# A nanobody against a DUF5802 family protein

A lone arginine stood out at this site, on a loop near a short, valine-rich strand. The target was a DUF5802 family protein from Haloarchaeobius, and the binder was a nanobody. Nothing was measured at the bench: every structure and every effect on binding was a computed prediction.

Target sequence: MFEALSSGFVVGQLSVLPTVGERPTLGEPEFAAAVDSTGDRETGYLLAHLPGCYIRVWVDTTTPAETLAVPTATVVDCDLDEGPMPVLFARATTARYLDRWLW

Starting nanobody: EVQLVESGGGLVQAGGFLRLSCELRGSISSLNNMAWFRQAPGKEREFVAGMLGDYPVTEFVKGRFTISRDNAKSTVYLQMSSLKPEDTAIYFCARDDSKWLNLDAEEYDYWGRGTQVTVSS

The predicted pose of the binder on its target:
Amino acid sequence: MFEALSSGFVVGQLSVLPTVGERPTLGEPEFAAAVDSTGDRETGYLLAHLPGCYIRVWVDTTTPAETLAVPTATVVDCDLDEGPMPVLFARATTARYLDRWLW
Amino acid sequence: EVQLVESGGGLVQAGGFLRLSCELRGSISSLNNMAWFRQAPGKEREFVAGMLGDYPVTEFVKGRFTISRDNAKSTVYLQMSSLKPEDTAIYFCARDDSKWLNLDAEEYDYWGRGTQVTVSS
Repeated sequence: MFEALSSGFVVGQLSVLPTVGERPTLGEPEFAAAVDSTGDRETGYLLAHLPGCYIRVWVDTTTPAETLAVPTATVVDCDLDEGPMPVLFARATTARYLDRWLW
Repeated sequence: EVQLVESGGGLVQAGGFLRLSCELRGSISSLNNMAWFRQAPGKEREFVAGMLGDYPVTEFVKGRFTISRDNAKSTVYLQMSSLKPEDTAIYFCARDDSKWLNLDAEEYDYWGRGTQVTVSS
């Protein structure tokens, strides 16, 4: 599987935490900028690959550092564990390609 | 000055084991952001496993490969098990200075010369 998923991704170590919020958020602006250095569509989100699902993730400075806050419904739908883990993020070009096919 | 020296490759039968070593030589001894890539004939280099700080990020194929490090020896290891002919490739060690682990080969600044792994049926 790694050969199918490795190209165009970056891995960050994040604490996955359930939240009552409406959308997934990331508290690492520097990492997010490195993953999507151009921001050419002004979407403001990253594409994360988690076990069993892809999710869109927005940078939110109120979310704690090194944290990926994930709505409880998404935690259930994707059968996610919580706590510290490596999380894969698609780089911008790869994310644009995948976004066309995932939704 | 940074130099990466791979060793441990060779010919092995399917189902077998190999342990590759990558020694970091030079003025810097940090093993952070060290990764293994491989390149089969006619293909591009692809990510196999890497170290994100103390966190091993292994291959996505059922945990057959693991990565570890020995700071005292300035060495990162790739333990390969249940080897298949499809694993035949030149295996390269790489290092990058960023805060995150890049899975694309073009993002890495330092490379070893590679070590050949050949898996026969």

Numbering ran sequentially along each chain, without an antibody scheme. In the starting model, Asp104 and Glu107 of the binder's CDR3 loop formed salt bridges with that arginine, target Arg91. Binder Leu101 and Leu103 paired their backbones with the target strand at Val11 and Phe9, while binder Trp100 and the CDR2 loop supplied packing. This nanobody was the first running best, and each design was built from, and compared with, the running best of the moment.

## Design 1: W100M

W100M, in CDR3, was predicted to be harmful. The tryptophan had rested against target Val10 on the strand and Phe31 and Ala34 on a helix; with methionine, the binder could not be placed reliably. A thin, flexible chain probably could not replace a broad ring spanning both elements.

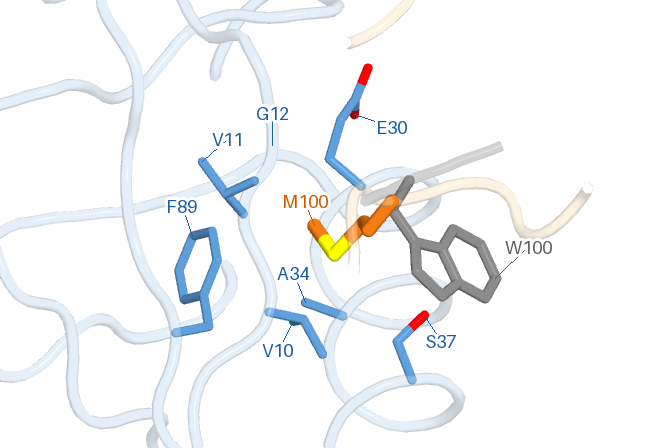
W100M, with the old side chain in gray, the new in orange, and target residues including Val10, Glu30 and Ala34 in blue. In every panel, a dashed line is a polar contact in that particular model; only those that persist from model to model count as bonds in the text.

## Design 2: L52R and N102H

Pairing L52R in CDR2 with N102H in CDR3 was expected to give a weaker binder. Leu52 had covered target Val11, Gly12 and Gln13, whereas Asn102 only grazed the target. No dependable structure emerged. A long, charged arginine may have suited that largely nonpolar patch poorly, though neither substitution was tried alone.

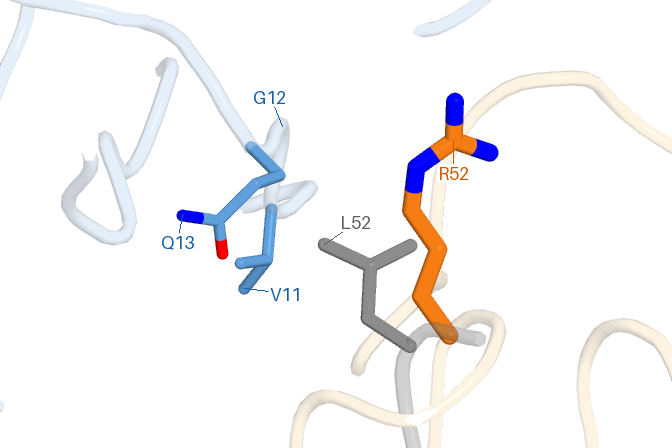
L52R beside target Val11, Gly12 and Gln13.

## Design 3: Y55V and D104R

Y55V in CDR2 and D104R in CDR3 were together predicted to be harmful. Tyr55 had leaned on target Gln13 and Pro86, and Asp104 had bonded to target Arg91 and the Gly8 backbone. The new arrangement was uncertain, but facing one arginine with another plausibly turned attraction into repulsion.

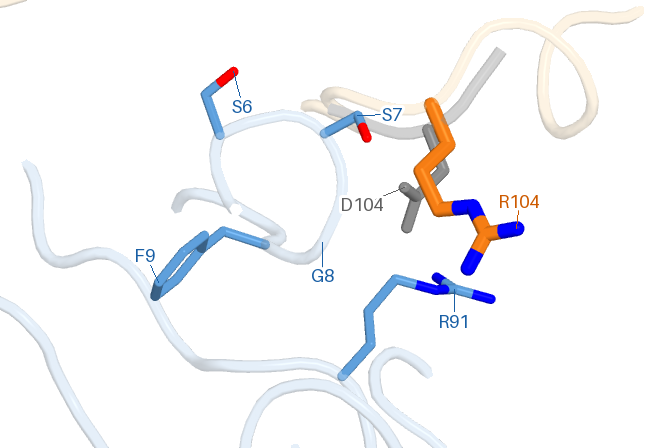
D104R near target Ser7, Gly8 and Arg91.

## Design 4: E59D, W100Y, L103I and D104N

A weaker binder was expected from E59D, W100Y, L103I and D104N. Glu59, in CDR2, had made no lasting contact, but the rest altered CDR3's large ring, its packing along the target strand and its charge beside target Arg91. Without a trustworthy structure, the blame could not be divided.

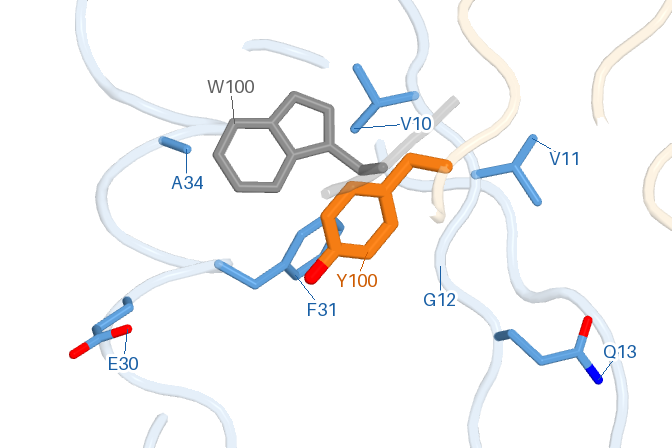
W100Y with target Val10, Phe31 and Ala34.

## Design 5: Y55V, T58A, K99S and D109E

The set Y55V, T58A, K99S and D109E was predicted to be harmful. Binder Thr58 and Asp109 had lacked steady contacts, and Lys99 only brushed target Glu30. That cast suspicion on replacing Tyr55 against target Gln13 and Pro86, although the variant's placement was too doubtful to tell.

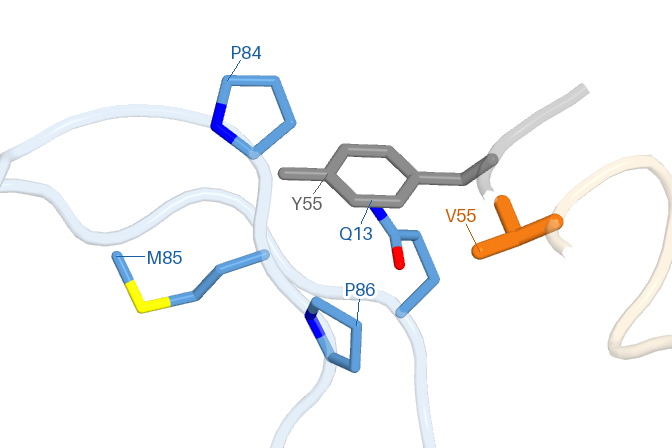
Y55V beside target Gln13, Met85 and Pro86.

## Design 6: Y55S

Y55S alone was predicted to be very helpful, and it gave a new running best. Where tyrosine had simply packed against target Gln13, serine formed a hydrogen bond with it, while still touching target Pro86. A small hydroxyl-bearing side chain apparently suited the glutamine's polar amide better than a bulky ring did. The valine tried earlier had no such bond to offer.

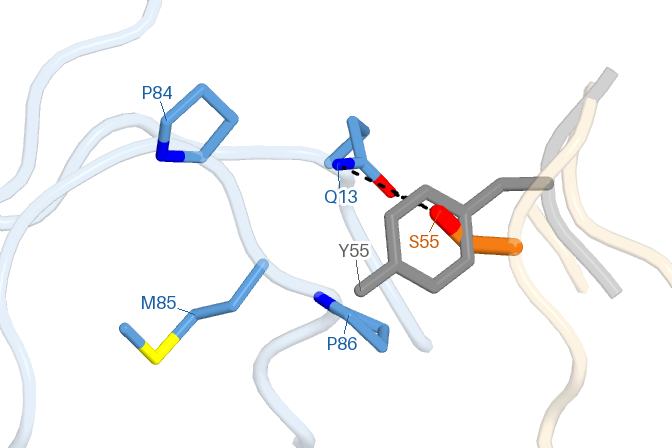
Y55S beside target Gln13, Met85 and Pro86.

## Design 7: S55L, P56V, L101I and N102E

With S55L, P56V, L101I and N102E, the nanobody was expected to be a far weaker binder. No convincing complex was found. Leucine removed the hydroxyl that had bonded to target Gln13, a likely cost. The other substitutions touched a marginal proline, the residue paired with target Val11, and Asn102, which in the running best bonded to target Arg91.

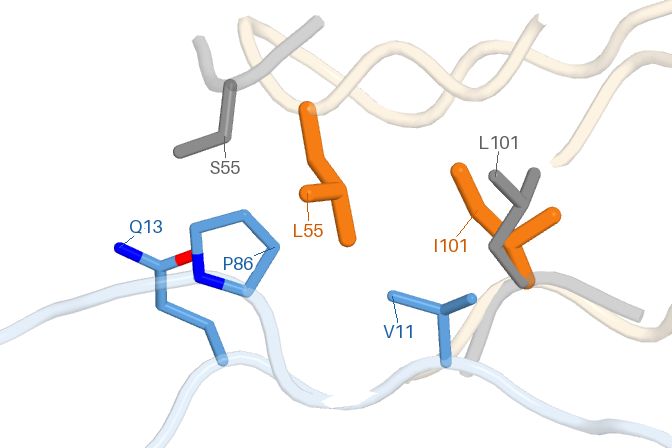
S55L and L101I with target Val11, Gln13 and Pro86.

## Design 8: L52I, D96E, L103T and D104N

L52I, D96E, L103T and D104N were jointly predicted to be helpful, and all were carried forward. Thr103 kept the backbone pairing with target Phe9 and added hydrogen bonds to the target backbone from Ser6 through Phe9, something a leucine side chain cannot do. Ile52 extended its packing to target Pro86, and binder framework residue Phe47 engaged target Ser6 and Ser7.

Asn104 gave up the salt bridge but lay against target Arg91 and bonded backbone to backbone with target Ser7. Binder Glu96 made no steady contact. The threonine offered an attractive explanation, but the gain belonged to the group.

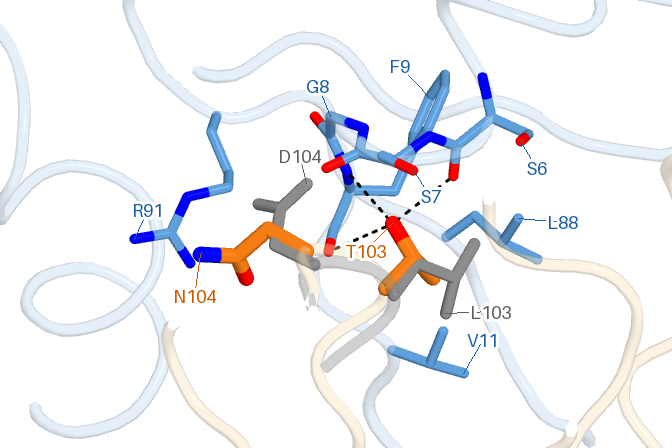
L103T and D104N with target Ser6 through Phe9 and Arg91.

## Design 9: E59D and N102K

E59D with N102K was predicted to be very harmful. By now Glu59 lay against target His49 and Leu88, and Asn102 bonded to target Arg91. The variant had no reliable binding mode. Aspartate may have been too short to keep that packing, and lysine may have been repelled by the arginine.

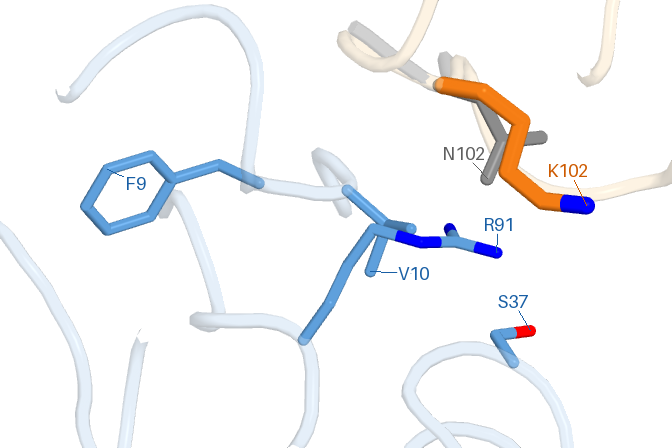
N102K near target Phe9, Val10 and Arg91.

## Design 10: I52L and T103S

I52L and T103S were expected to make a weaker binder. The nanobody shifted, and Leu52 lost touch with target Gln13. Ser103 held on to target Phe9 but not Ser6 through Gly8, while binder Phe47 traded target Ser6 and Ser7 for Phe9. A hydroxyl alone seemed insufficient; threonine's methyl group may have helped orient it, though I52L could also have caused the shift.

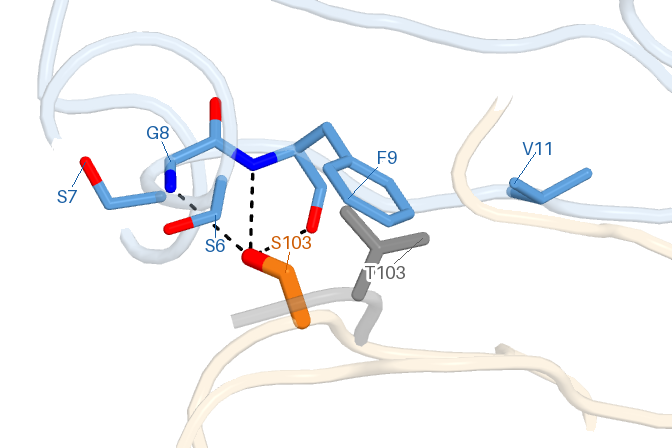
T103S beside target Ser6 through Phe9.

## Design 11: I52L, L101A, N102L and T103L

A far weaker binder was expected from I52L, L101A, N102L and T103L. The leucines at 102 and 103 removed side-chain hydrogen bonding to target Arg91 and the target's Ser6 loop, and alanine trimmed a side chain that had touched target Val11. Those losses probably added up, but no credible structure was available to show it.

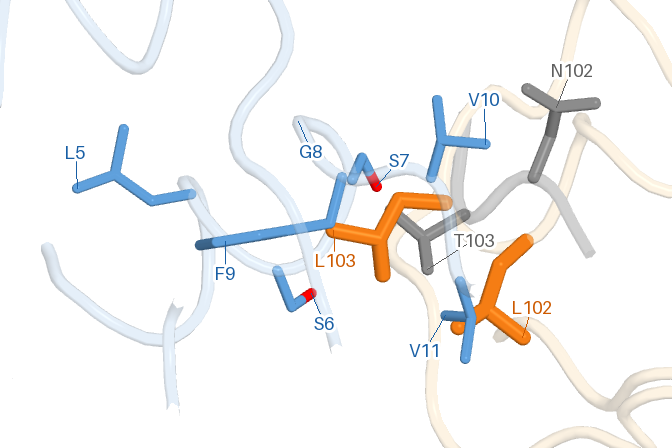
T103L and N102L, laid onto the earlier design's pose, with target Leu5 through Val11.

## Design 12: N102P and Y108M

N102P and Y108M, both in CDR3, were predicted to be helpful and joined the running best. The contacts did not explain why. Pro102 gave up the hydrogen bond to target Arg91 and only skimmed the surface, and position 108 had no steady contact before or after. Thr103 lost its bond to the backbone of target Ser7, and Asn104 went from packing against target Arg91 to hydrogen bonding with it. Proline might have stiffened the loop in a useful shape.

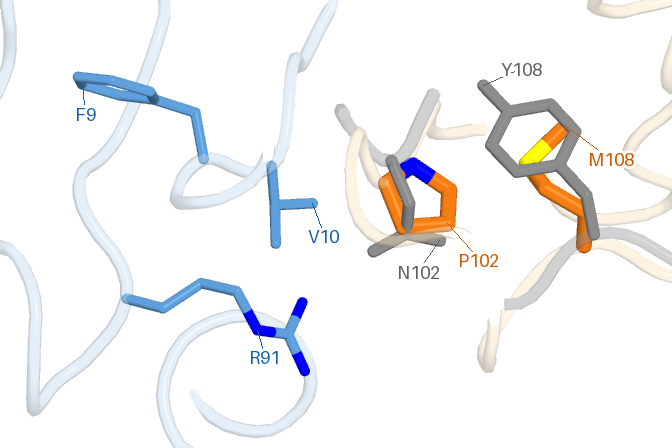
N102P and Y108M with target Phe9, Val10 and Arg91.

## Design 13: I52L, P102N, T103L and N104D

Restoring starting residues through I52L, P102N, T103L and N104D was predicted to be harmful. Asp104 regained its salt bridge with target Arg91, and Asn102 touched target Val10. However, Leu52 let go of target Pro86, and Leu103 kept only target Phe9. The recovered charge pair apparently did not make up for what was lost.

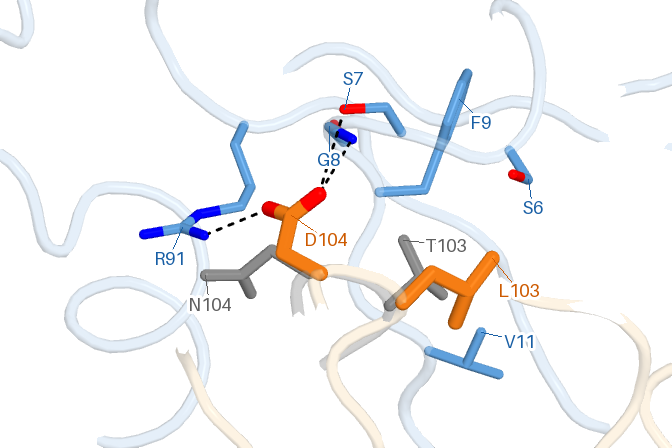
T103L and N104D with target Ser6 through Phe9 and Arg91.

## Design 14: P102N and T103L

With just P102N and T103L, the design was expected to be a far weaker binder. It lacked both the rigid proline and the hydroxyl that had gripped the backbone of target Ser6, Gly8 and Phe9, and its position was unresolved. The same pair had cost less alongside I52L and N104D, suggesting that these positions depended on one another.

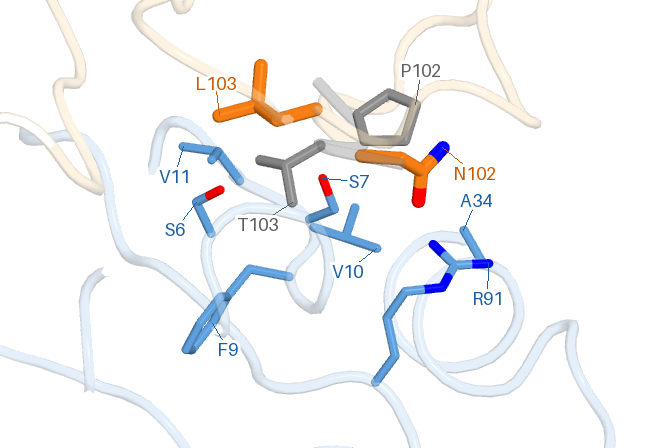
T103L and P102N, laid onto the earlier design's pose, near target Ser6, Phe9 and Arg91.

## Design 15: E59L

On its own, E59L was predicted to be harmful. Glutamate had rested on target Leu88, whereas leucine merely brushed target His49. Binder Val57 picked up target Leu88 and Thr103 regained a bond to target Ser7, so the contacts explained the result only partly. A hydrophobic neighbour evidently did not guarantee a preference for leucine.

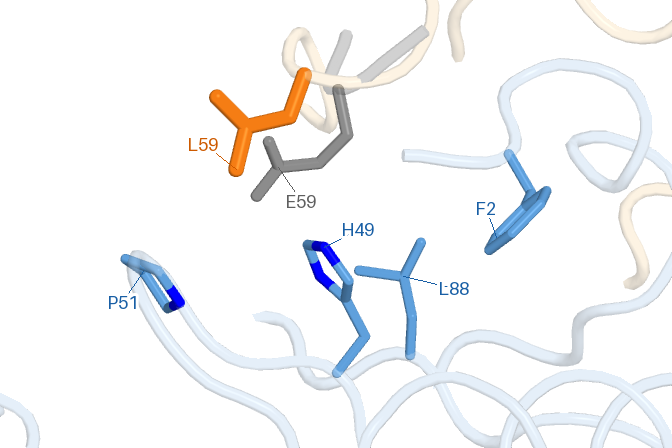
E59L with target Phe2, His49 and Leu88.

## Design 16: I52W, L101Q, N104V and E107D

The combination I52W, L101Q, N104V and E107D was predicted to be very harmful. No clear complex emerged. Tryptophan may have crowded the target strand where isoleucine had fitted. At target Arg91, valine could not reproduce the asparagine's hydrogen bond, and the shorter aspartate may have strained the salt bridge.

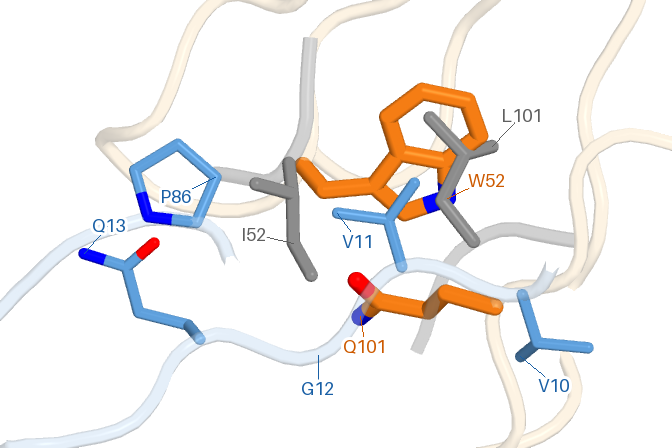
L101Q and I52W, laid onto the earlier design's pose, with target Val11, Gln13 and Pro86.

## Design 17: W100V and N104K

W100V and N104K were expected to yield a far weaker binder. Valine could hardly cover the tryptophan's footprint on target Val10, Glu30, Phe31 and Ala34, and lysine put a positive charge where asparagine had bonded to target Arg91. Both explanations remained inferences, since the variant could not be positioned with confidence.

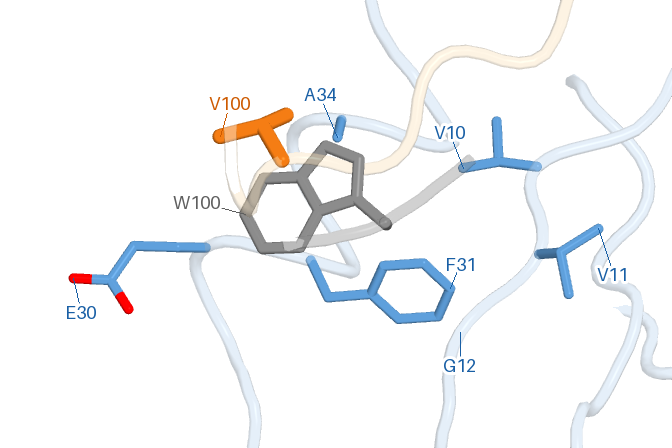
W100V, laid onto the earlier design's pose, with target Val10, Glu30, Phe31 and Ala34.

## Design 18: S55G, E59Q, L101F and P102E

Together, S55G, E59Q, L101F and P102E were predicted to be very harmful. Glycine removed the hydroxyl that had reached target Gln13, while a larger residue at 101 and the loss of proline may have disturbed backbone pairing with target Val11. The modelled complex was too uncertain to choose among these causes.

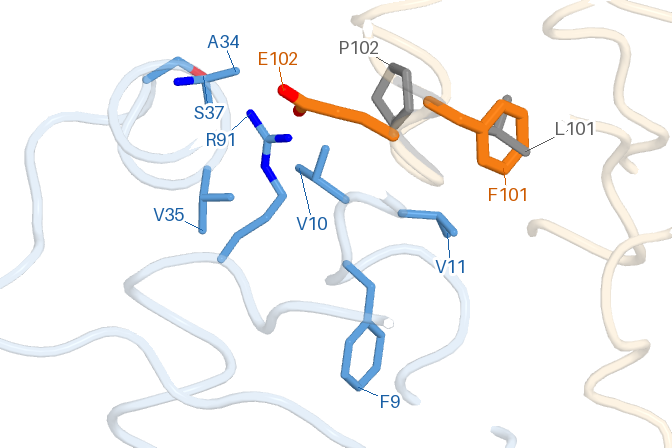
L101F and P102E, laid onto the earlier design's pose, near target Phe9, Val11 and Arg91.

## The resulting nanobody

Design 12 was the best overall, with a confidently modelled interface, and was expected to be a far stronger binder than the start. It carried L52I, Y55S, D96E, N102P, L103T, D104N and Y108M.

Final sequence: EVQLVESGGGLVQAGGFLRLSCELRGSISSLNNMAWFRQAPGKEREFVAGMIGDSPVTEFVKGRFTISRDNAKSTVYLQMSSLKPEDTAIYFCAREDSKWLPTNAEEMDYWGRGTQVTVSS

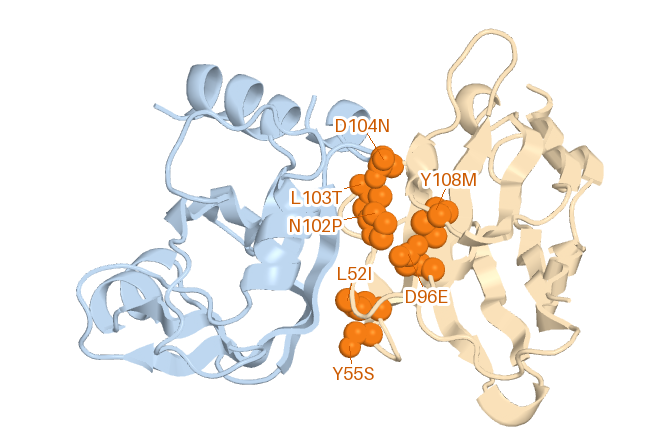
The whole final complex, with the target pale blue, the binder pale orange and the side chains that differ from the start as orange spheres.

## What this target wanted from a binder

The predictions favored a CDR3 that paired its backbone with target Phe9 and Val11 through binder positions 103 and 101. Around that pairing they favored tryptophan at 100, spanning the target's strand and helix, and threonine at 103, bonding to the backbone of the target's Ser6 loop. Target Arg91 was met by polar Asn104 and acidic Glu107, and binder Lys99 formed salt bridges with target Glu28 and Glu66.

In CDR2, the clearest preference was small, polar serine at 55, facing target Gln13. Binder Ile52 and Val57 supplied compact hydrophobic cover for target Val11, and glutamate at 59 was preferred to leucine. Framework Phe47 met target Ser6 and Ser7, and framework Phe60 met target Ser6, Phe9 and Leu88. The binder's Ile52, Pro102, Thr103 and Asn104 were supported only in combinations.

The predictions disfavored designs that shrank binder Trp100, put bulky or charged residues at 52, removed the hydroxyl at 55 or 103, or brought positive charge toward target Arg91 from 102 or 104.